Changing an antibody Fv against the CsgBAC operon transcriptional regulatory protein

The surface this antibody covers is a short loop and the helices on either side of it, together with a neighbouring patch formed mostly by a helix near the end of the chain. It belongs to the CsgBAC operon transcriptional regulatory protein of Gammaproteobacteria, of which the sequence here may be a single domain.

Target sequence: MLPLIELATRDLLPDSEAQLLTAKEQEIVNLVREGASNKRIALKLGISLSTVKTHMRNIFAKTDVVNRTELVAGGFLAHG

Starting design: VH: EVQLVESGGGLVQPGGSLRLSCAASGFTVDDYTIHWVRQAPGKGLEWVASIDLDEDVTSYADSVKGRFTISADTSKNTAYLQMNSLRAEDTAVYYCARLMSNAFAYWGQGTLVTVSS VL: DIQMTQSPSSLSASVGDRVTITCRASQSIIYALAWYQQKPGKAPKLLIYSASSLQSGVPSRFSGSRSGTDFTLTISSLQPEDFATYYCQQGYSNPFTFGQGTKVEIK

Modelled complex:
Amino acid sequence: MLPLIELATRDLLPDSEAQLLTAKEQEIVNLVREGASNKRIALKLGISLSTVKTHMRNIFAKTDVVNRTELVAGGFLAHG
Amino acid sequence: EVQLVESGGGLVQPGGSLRLSCAASGFTVDDYTIHWVRQAPGKGLEWVASIDLDEDVTSYADSVKGRFTISADTSKNTAYLQMNSLRAEDTAVYYCARLMSNAFAYWGQGTLVTVSS
Amino acid sequence: DIQMTQSPSSLSASVGDRVTITCRASQSIIYALAWYQQKPGKAPKLLIYSASSLQSGVPSRFSGSRSGTDFTLTISSLQPEDFATYYCQQGYSNPFTFGQGTKVEIK
């Protein structure tokens, strides 16, 4: 039978890696908050659409969301 | 500066059809999702439909599914709401809008649709 | 769908009064709440997004706060131009939904 200590340590472990967005990823999140499409983000940042989609997938994984609406609703970098 | 201008509202009989337009300026309609939000006279606000041209996705409120079709023409920088099989409860001012931070930061001035015998 | 319950439905106040309007979500929406002001014949105007962030050009007498699923719009000192109807809106999940509105009238 697993003790309550395991639940407490679970809460302590994920923060450092799950919360680290790269500078590029942060730029993308800011544009997502503005409502920009992936195409608009690609044009604004001078990168390919496929590169934006790859960054979006990584951002979703790091922030534990499944779509843009959840990413913005969570207020990841505006509210913590 | 971002501007949205609705047009095409008017009086129509139940069962009729009407097409609304939303002319955008200050941005292109394929760079941002366009939304329609309506307000019945003396009532609150109801989200109706959205179009994301980048992902080629449209969404509709349950109250309008199967009757309304949202579309856009990038060459005219304009979104459209085709409304078919209109009912009295569709009577409202129809706004087009654009989001920021999951809030409607940009609105047109609205166009009135009246569905009445 | 997430239900947004707004209260009161109307209130009367005088210029200079502190006014509070509340909005309760039927489930957690984290901080994904917006407040709008609407005057007769006009489109809604965004005041507050993300529960407490002030939209550009909105006077600082407007503020928003959150306690769990309860959200509050505060007008610290009511001005003549603030007599209007106010709406909350959740931006947590589709479809985005609105409160029923609060009409602020001259006492």
């Amino acid at each position: 039978m697993l003790p309550l200590i395991e639940l407490a340590t679970r809460d302590l472990l994920p923060d450092s890696e799950a919360q680290l967005l790269t500078a590029k990823e942060q730029e993308i999140v800011n544009l997502v908050r503005e409502g920009a499409s992936n195409k608009r983000i690609a044009l604004k940042l001078g990168i390919s659409l496929s590169t934006v989609k790859t960054h979006m997938r990584n951002i979703f994984a790091k922030t534990d969301v499944v779509n843009r609406t959840e990413l913005v609703a969570g207020g990841f970098l505006a509210h913590g | 500066e971002v501007q949205l201008v609705e047009s095409g509202g008017g009086l129509v009989q139940p069962g009729g059809s009407l097409r609304l337009s939303c002319a955008a300026s200050g941005f292109t309609v394929d760079d941002y999702t366009i939304h329609w939000v309506r307000q019945a006279p003396g009532k609150g606000l109801e989200w109706v439909a959205s179009i994301d041209l980048d992902e080629d996705v449209t969404s509709y409120a349950d109250s309008v599914k199967g009757r309304f079709t949202i579309s856009a023409d990038t060459s005219k920088n304009t979104a459209y709401l085709q409304m078919n099989s209109l009912r009295a409860e569709d009577t409202a001012v129809y706004y087009c809008a654009r989001l920021m931070s999951n809030a409607f930061a940009y609105w047109g001035q609205g166009t009135l649709v009246t569905v009445s015998s | 769908d997430i239900q947004m319950t707004q209260s009161p439905s109307s209130l009367s106040a005088s210029v200079g009064d502190r006014v509070t309007i509340t909005c309760r979500a039927s489930q957690s929406i984290i901080y994904a709440l917006a407040w709008y002001q609407q005057k007769p014949g006009k489109a809604p105007k965004l005041l507050i997004y993300s529960a407490s962030s002030l939209q550009s050009g909105v006077p600082s007498r407007f503020s928003g706060s959150r306690s769990g699923t309860d959200f509050t719009l505060t007008i610290s000192s009511l001005q003549p131009e603030d007599f209007a109807t106010y709406y909350c809106q959740q931006g947590y999940s589709n479809p985005f939904t609105f409160g029923q509105g609060t009409k602020v009238e001259i006492k």

All structures and outcomes described here are predicted by computer, and none is measured. Numbering runs sequentially along each chain, and antibody residues are marked VH or VL.

In the starting design, VH lies along the target stretch from R33 to R40, while VL and the third VH binding loop cover target T69, V72 and A73. Each mutant is built on the running best, initially the starting design, and compared with it.

1. What is the expected binding outcome of VL S50->K? Probably greatly diminished binding. VL S50, in CDR-L2, has no stable contact with the target, yet with lysine there the antibody can no longer be placed with confidence. No lost contact explains this, though a long, positive side chain may be unwelcome near target R33. Serine stays.

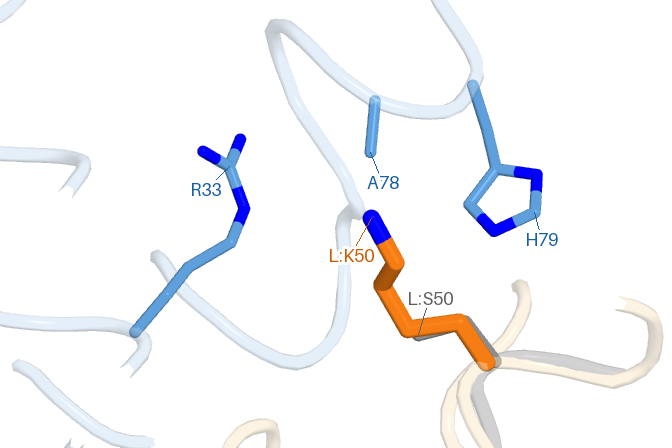
VL S50->K, laid onto the earlier pose, with target R33, A78 and H79; in the close-ups the old side chain is gray, the new one orange and target residues blue. In every panel, a dashed line is a polar contact in that particular model; a bond that most other predictions lack is treated as absent in the text.

2. Is the VH D54->L mutant worse at binding the target than the running best? Yes, it is predicted to be far worse. VH D54, in CDR-H2, rests against target S37 and hydrogen-bonds to the backbone of target N38, where a helix begins. The mutant has no reliable binding position. Aspartate suits the exposed backbone NH groups at the start of a helix, and leucine probably fails because it covers them without offering a bond. The change is dropped.

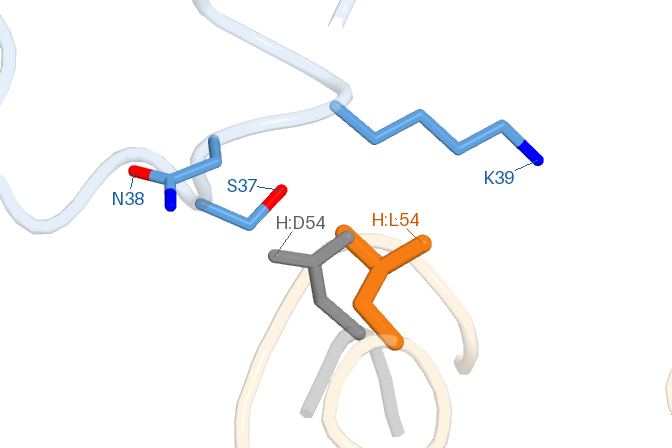
VH D54->L beside target S37, N38 and K39.

3. Does VL F96->Y improve binding to the target? No, it makes predicted binding much worse. VL F96, in CDR-L3, lies against target T69, and with tyrosine the arrangement of the complex becomes uncertain. The only addition is a hydroxyl, which suggests that the tip of the ring has either no spare room or no partner for a polar group. Phenylalanine is retained.

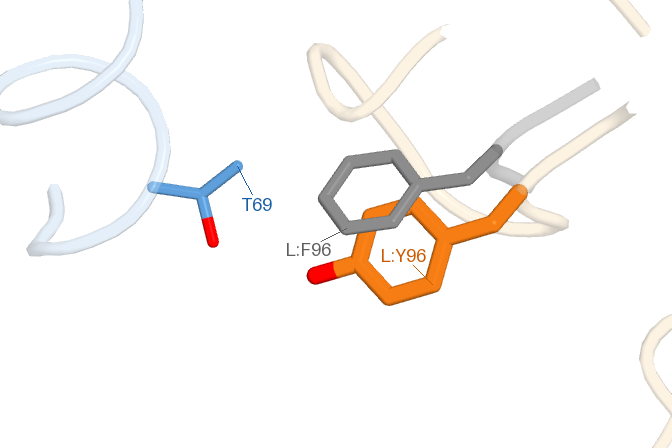
VL F96->Y beside target T69.

4. Do VH Y32->N and VH M100->Q together bring about stronger binding than that of the running best? No, modelled binding weakens sharply. VH Y32, in CDR-H1, covers target G35 and A36, while VH M100, in CDR-H3, only grazes target R33 and E34. No convincing complex emerges for the mutant. Such small target residues leave a surface well suited to a flat ring, so losing the tyrosine is a plausible cause, but the effects of the two changes cannot be separated. Neither is kept.

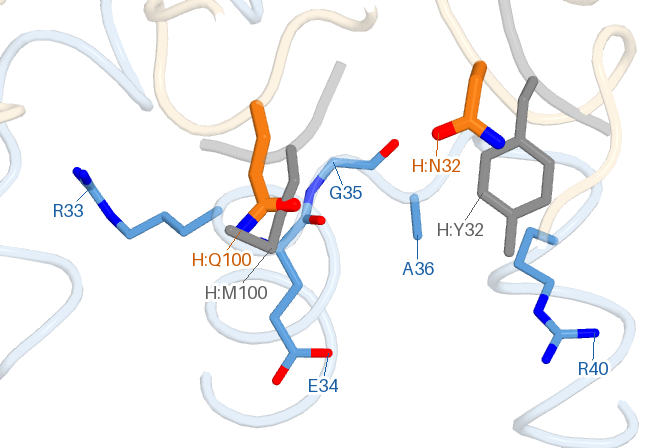
VH Y32->N and VH M100->Q with target R33, E34, G35, A36 and R40.

5. What does VL Y31->L do to the binder's affinity for the target? Nothing meaningful; predicted affinity holds steady. The tyrosine, in CDR-L1, just brushes target A73, and the leucine makes no lasting contact. That light touch seems to contribute little. The starting design remains the running best.

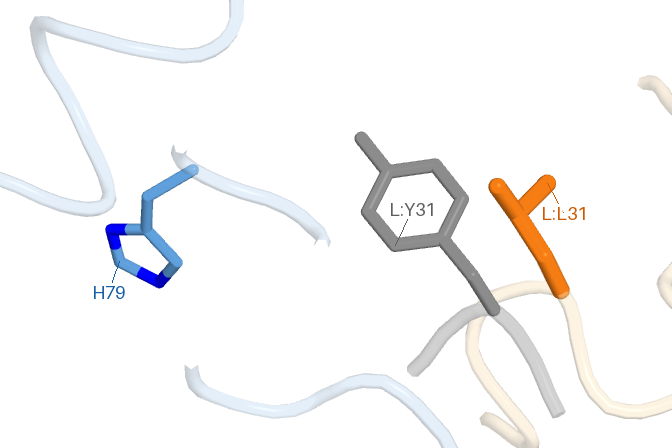
VL Y31->L with target H79.

6. Should the VH L53->P mutant be considered a downgrade from the running best? No, it is a predicted upgrade. The leucine, in CDR-H2, has no consistent contact, and the proline only skims target S37. The gains appear next door, where VH D54 now presses against target N38 and VH E55 forms a salt bridge with target K53. Proline restricts the backbone, so it may hold the loop in a shape that presents these acidic neighbours better. The change is carried forward.

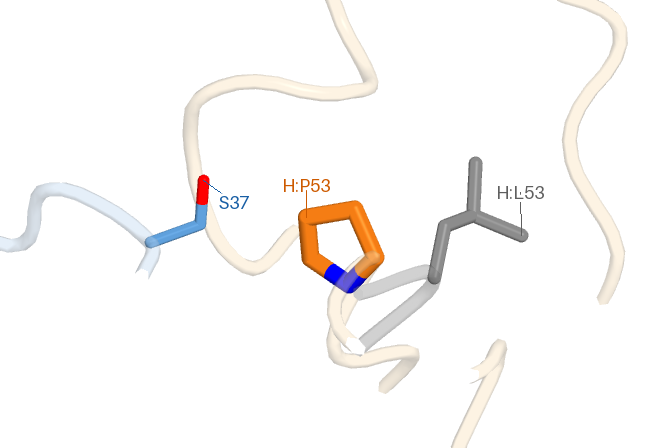
VH L53->P beside target S37.

7. What is the expected binding outcome of VL N94->W? Probably improved binding. The asparagine, in CDR-L3, hydrogen-bonds to target T69. Tryptophan also makes a hydrogen bond to that residue and lays its ring against it. Threonine carries both a hydroxyl and a methyl group, so a side chain offering a polar NH and a broad nonpolar face is likely the fuller match. This mutant becomes the running best.

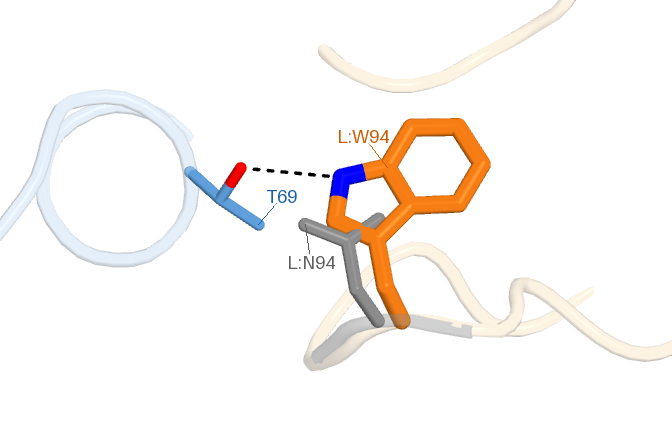
VL N94->W beside target T69.

8. Is the VH D31->W mutant worse at binding the target than the running best? No, it is computed to be equivalent. VH D31, in CDR-H1, hydrogen-bonds through its backbone to target S37 and leans on target R40. Tryptophan preserves all of this. Because the bonds come from the main chain, even a very different side chain can apparently serve. Aspartate stays.

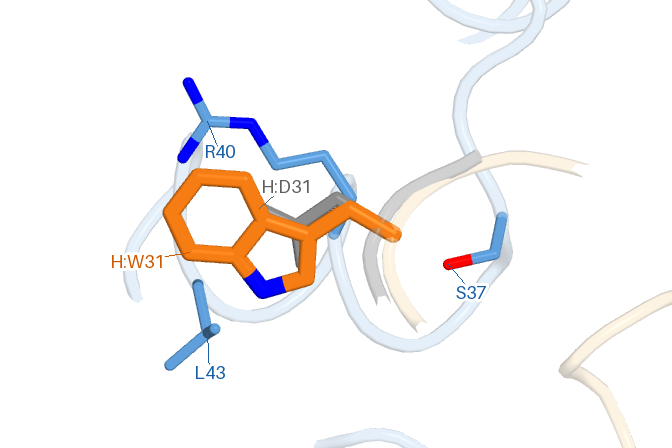
VH D31->W with target S37, R40 and L43.

9. Does VL I30->W improve binding to the target? No, the prediction is roughly neutral. The isoleucine, in CDR-L1, scarcely reaches target A73 and G74, whereas tryptophan lies against both and extends to target R10. The contacts do not explain why this brings no gain, but they show that covering more surface need not improve a design. The change is not adopted.

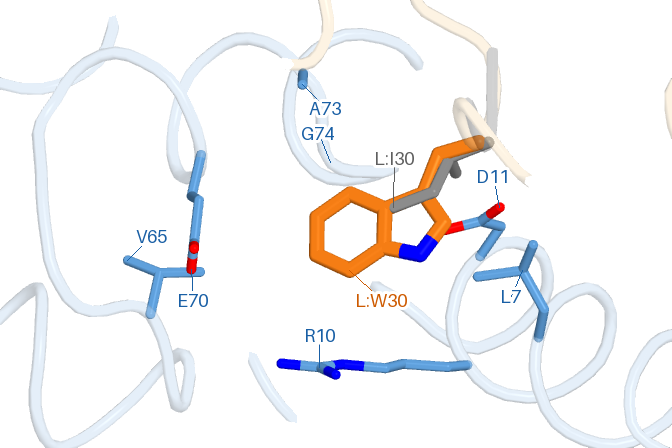
VL I30->W, with the old binder laid onto the new pose, among target residues including R10, A73 and G74.

10. Does VH N102->V bring about stronger binding than that of the running best? No, binding is expected to weaken greatly. VH N102, in CDR-H3, hydrogen-bonds to the backbone of target T69 and sits against target V72. With valine, the antibody finds no dependable placement. Valine might suit a nonpolar neighbour, but its side chain cannot make the hydrogen bond, and its branching may also strain the loop. Asparagine is retained.

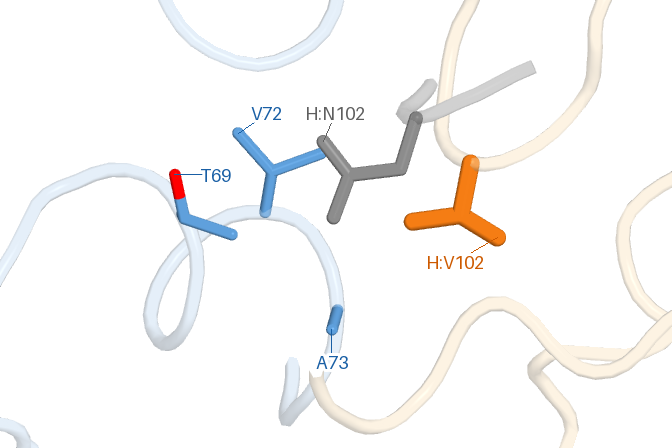
VH N102->V with target T69, V72 and A73.

11. What do VH T33->S and VH S101->Y do to the binder's affinity for the target? They raise the predicted affinity. At VH position 33, serine grazes target G35 just as threonine does. At VH position 101, tyrosine keeps the serine's backbone-to-backbone hydrogen bond with target R33 and adds packing against that arginine. Nearby, VH M100 settles against target E34. An aromatic ring is a good partner for arginine's long, flat-ended side chain and may account for the gain, although neither change is tested alone. Both are carried forward.

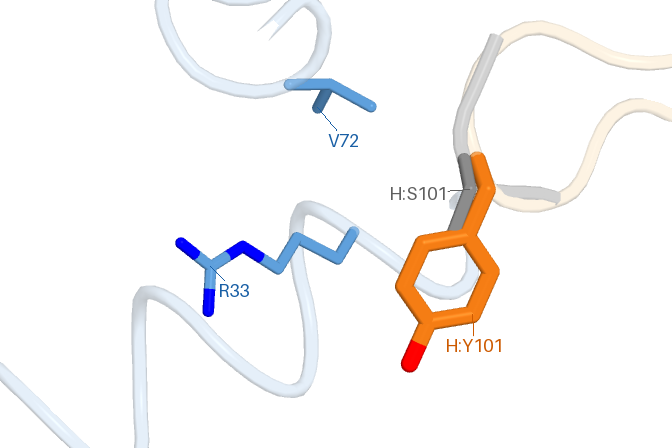
VH S101->Y with target R33 and V72.

12. Should the VH L99->F mutant count as a downgrade from the running best? Yes, a large predicted downgrade. Either residue at this CDR-H3 position makes only glancing contact with target E34 and G35, so the differences lie elsewhere. VH Y101 gains packing against target E34, and VL Y92 against target A73. However, the hydrogen bonds that VH P53 and VH D54 make to target K39 in the running best disappear, as does that from VL W94 to target T69. The bulkier ring may push the surrounding loops out of alignment. Leucine stays.

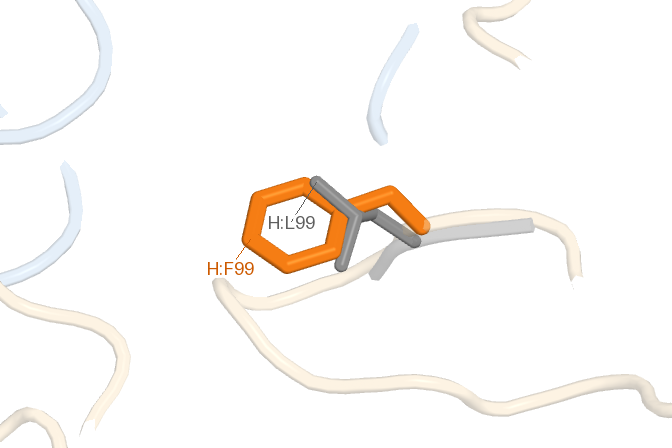
VH L99->F, with the old binder laid onto the new pose and no target residue near enough to be drawn.

13. What is the expected binding outcome of VH Y101->W? Probably unchanged binding. Tryptophan keeps both the backbone hydrogen bond with target R33 and the packing against it. Either aromatic ring appears to cover the arginine adequately, with no benefit from the larger one. The running best keeps tyrosine.

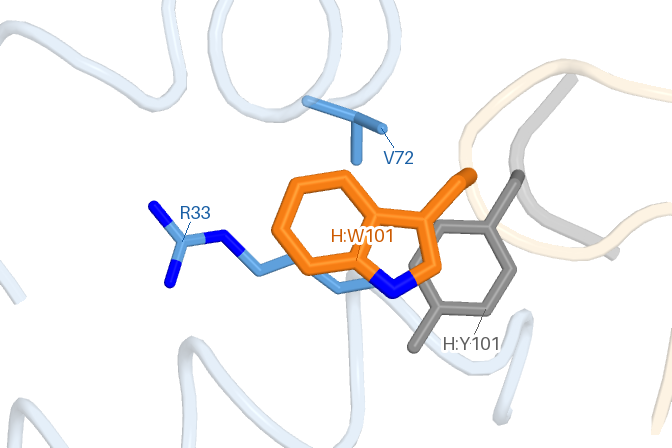
VH Y101->W with target R33 and V72.

14. Is the VH D30->E mutant worse at binding the target than the running best? No, its modelled binding is equivalent. VH D30, in CDR-H1, bonds through its backbone to target S37 and forms a salt bridge with target K39. The longer glutamate keeps the backbone bond but loses the bridge. That charge pair may be worth little, as is common when water competes for both partners. The change is set aside.

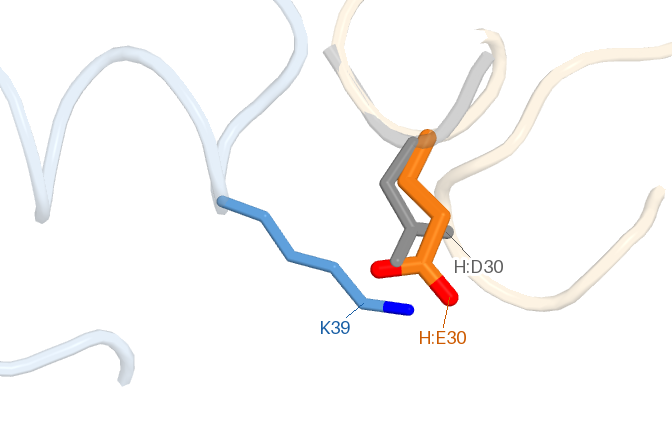
VH D30->E beside target K39.

15. Do VH D54->E and VL A32->Y together improve binding to the target? No, they make predicted binding far worse, and the antibody shifts on the target. VH E54 keeps the aspartate's contacts with target S37 and N38 and reaches target R68, but loses the bond to the backbone of target K39. VL A32 sits against target A73, whereas the tyrosine meets target G74. In the shifted complex, VH D31 gains a salt bridge with target K39, and VH Y32 bonds to and rests against target R40. Meanwhile, hydrogen bonds are lost from VH D31 to target S37, from VH P53 to target K39 and from VH N102 to target T69. Both changes add bulk at close contacts, so either could be levering the antibody out of place. Both are dropped.

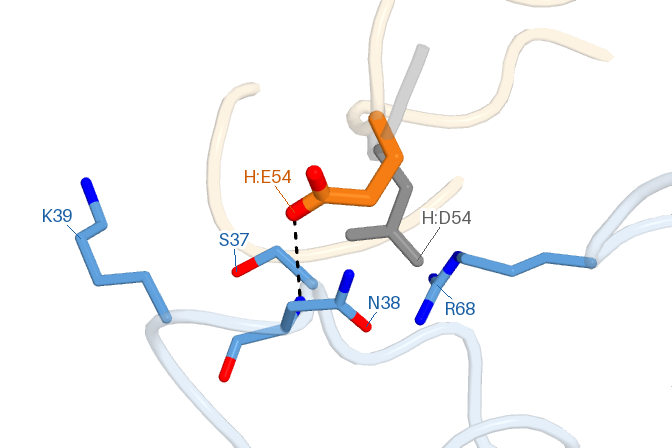
VH D54->E, with the old binder laid onto the new pose, beside target S37, N38, K39 and R68.

16. Does VH M100->K bring about stronger binding than that of the running best? No, computed binding is about the same. Methionine lies against target E34, and so does lysine, without forming a salt bridge despite their opposite charges. The lysine's long hydrocarbon stem probably just stands in for methionine. The running best is unchanged.

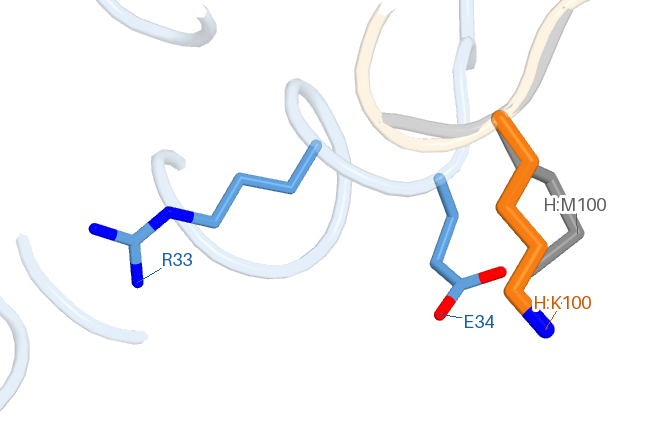
VH M100->K, with the old binder laid onto the new pose, beside target R33 and E34.

The best design overall is mutant 11, which carries VH T33->S, VH L53->P, VH S101->Y and VL N94->W. It is predicted to bind far better than the starting design, and its interface is modelled with confidence.

Final design: VH: EVQLVESGGGLVQPGGSLRLSCAASGFTVDDYSIHWVRQAPGKGLEWVASIDPDEDVTSYADSVKGRFTISADTSKNTAYLQMNSLRAEDTAVYYCARLMYNAFAYWGQGTLVTVSS VL: DIQMTQSPSSLSASVGDRVTITCRASQSIIYALAWYQQKPGKAPKLLIYSASSLQSGVPSRFSGSRSGTDFTLTISSLQPEDFATYYCQQGYSWPFTFGQGTKVEIK

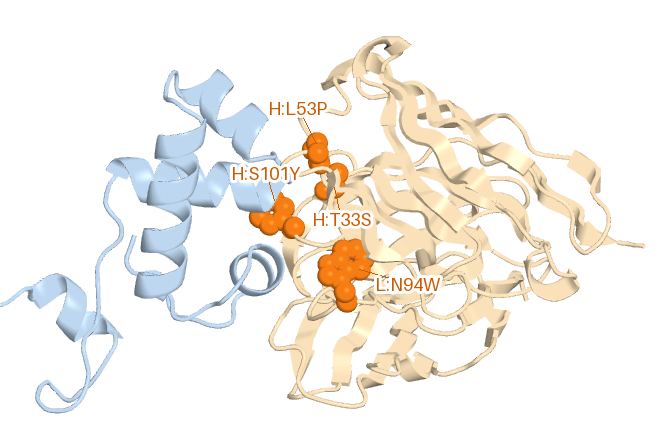
The whole final complex, with the target pale blue, the binder pale orange and the side chains that differ from the start shown as orange spheres.

What, then, does this target want from a binder? The predictions favor well-aligned hydrogen bonds involving the backbone, supported by aromatic packing. Around target S37 to K39, those bonds come from the main chain of VH D30, D31 and P53 and from the short acidic side chain of VH D54. Proline is preferred to leucine at VH 53, while VH 30 accepts glutamate and VH 31 tryptophan. Along target R33 to A36, the favored arrangement has tyrosine at VH 32, a long side chain such as methionine or lysine at VH 100, and tyrosine or tryptophan at VH 101. On the patch from target T69 to A73, it has asparagine at VH 102, tryptophan at VL 94, phenylalanine at VL 96 and a small alanine at VL 32.

The predictions argue against nonpolar replacements for VH D54 or VH N102, lysine at VL 50, an added hydroxyl at VL 96 and a bulky ring at VH 99. They also disfavor swapping VH Y32 and VH M100 together for amides, or enlarging VH D54 and VL A32 together. Added packing is most promising where it leaves the existing hydrogen bonds in place.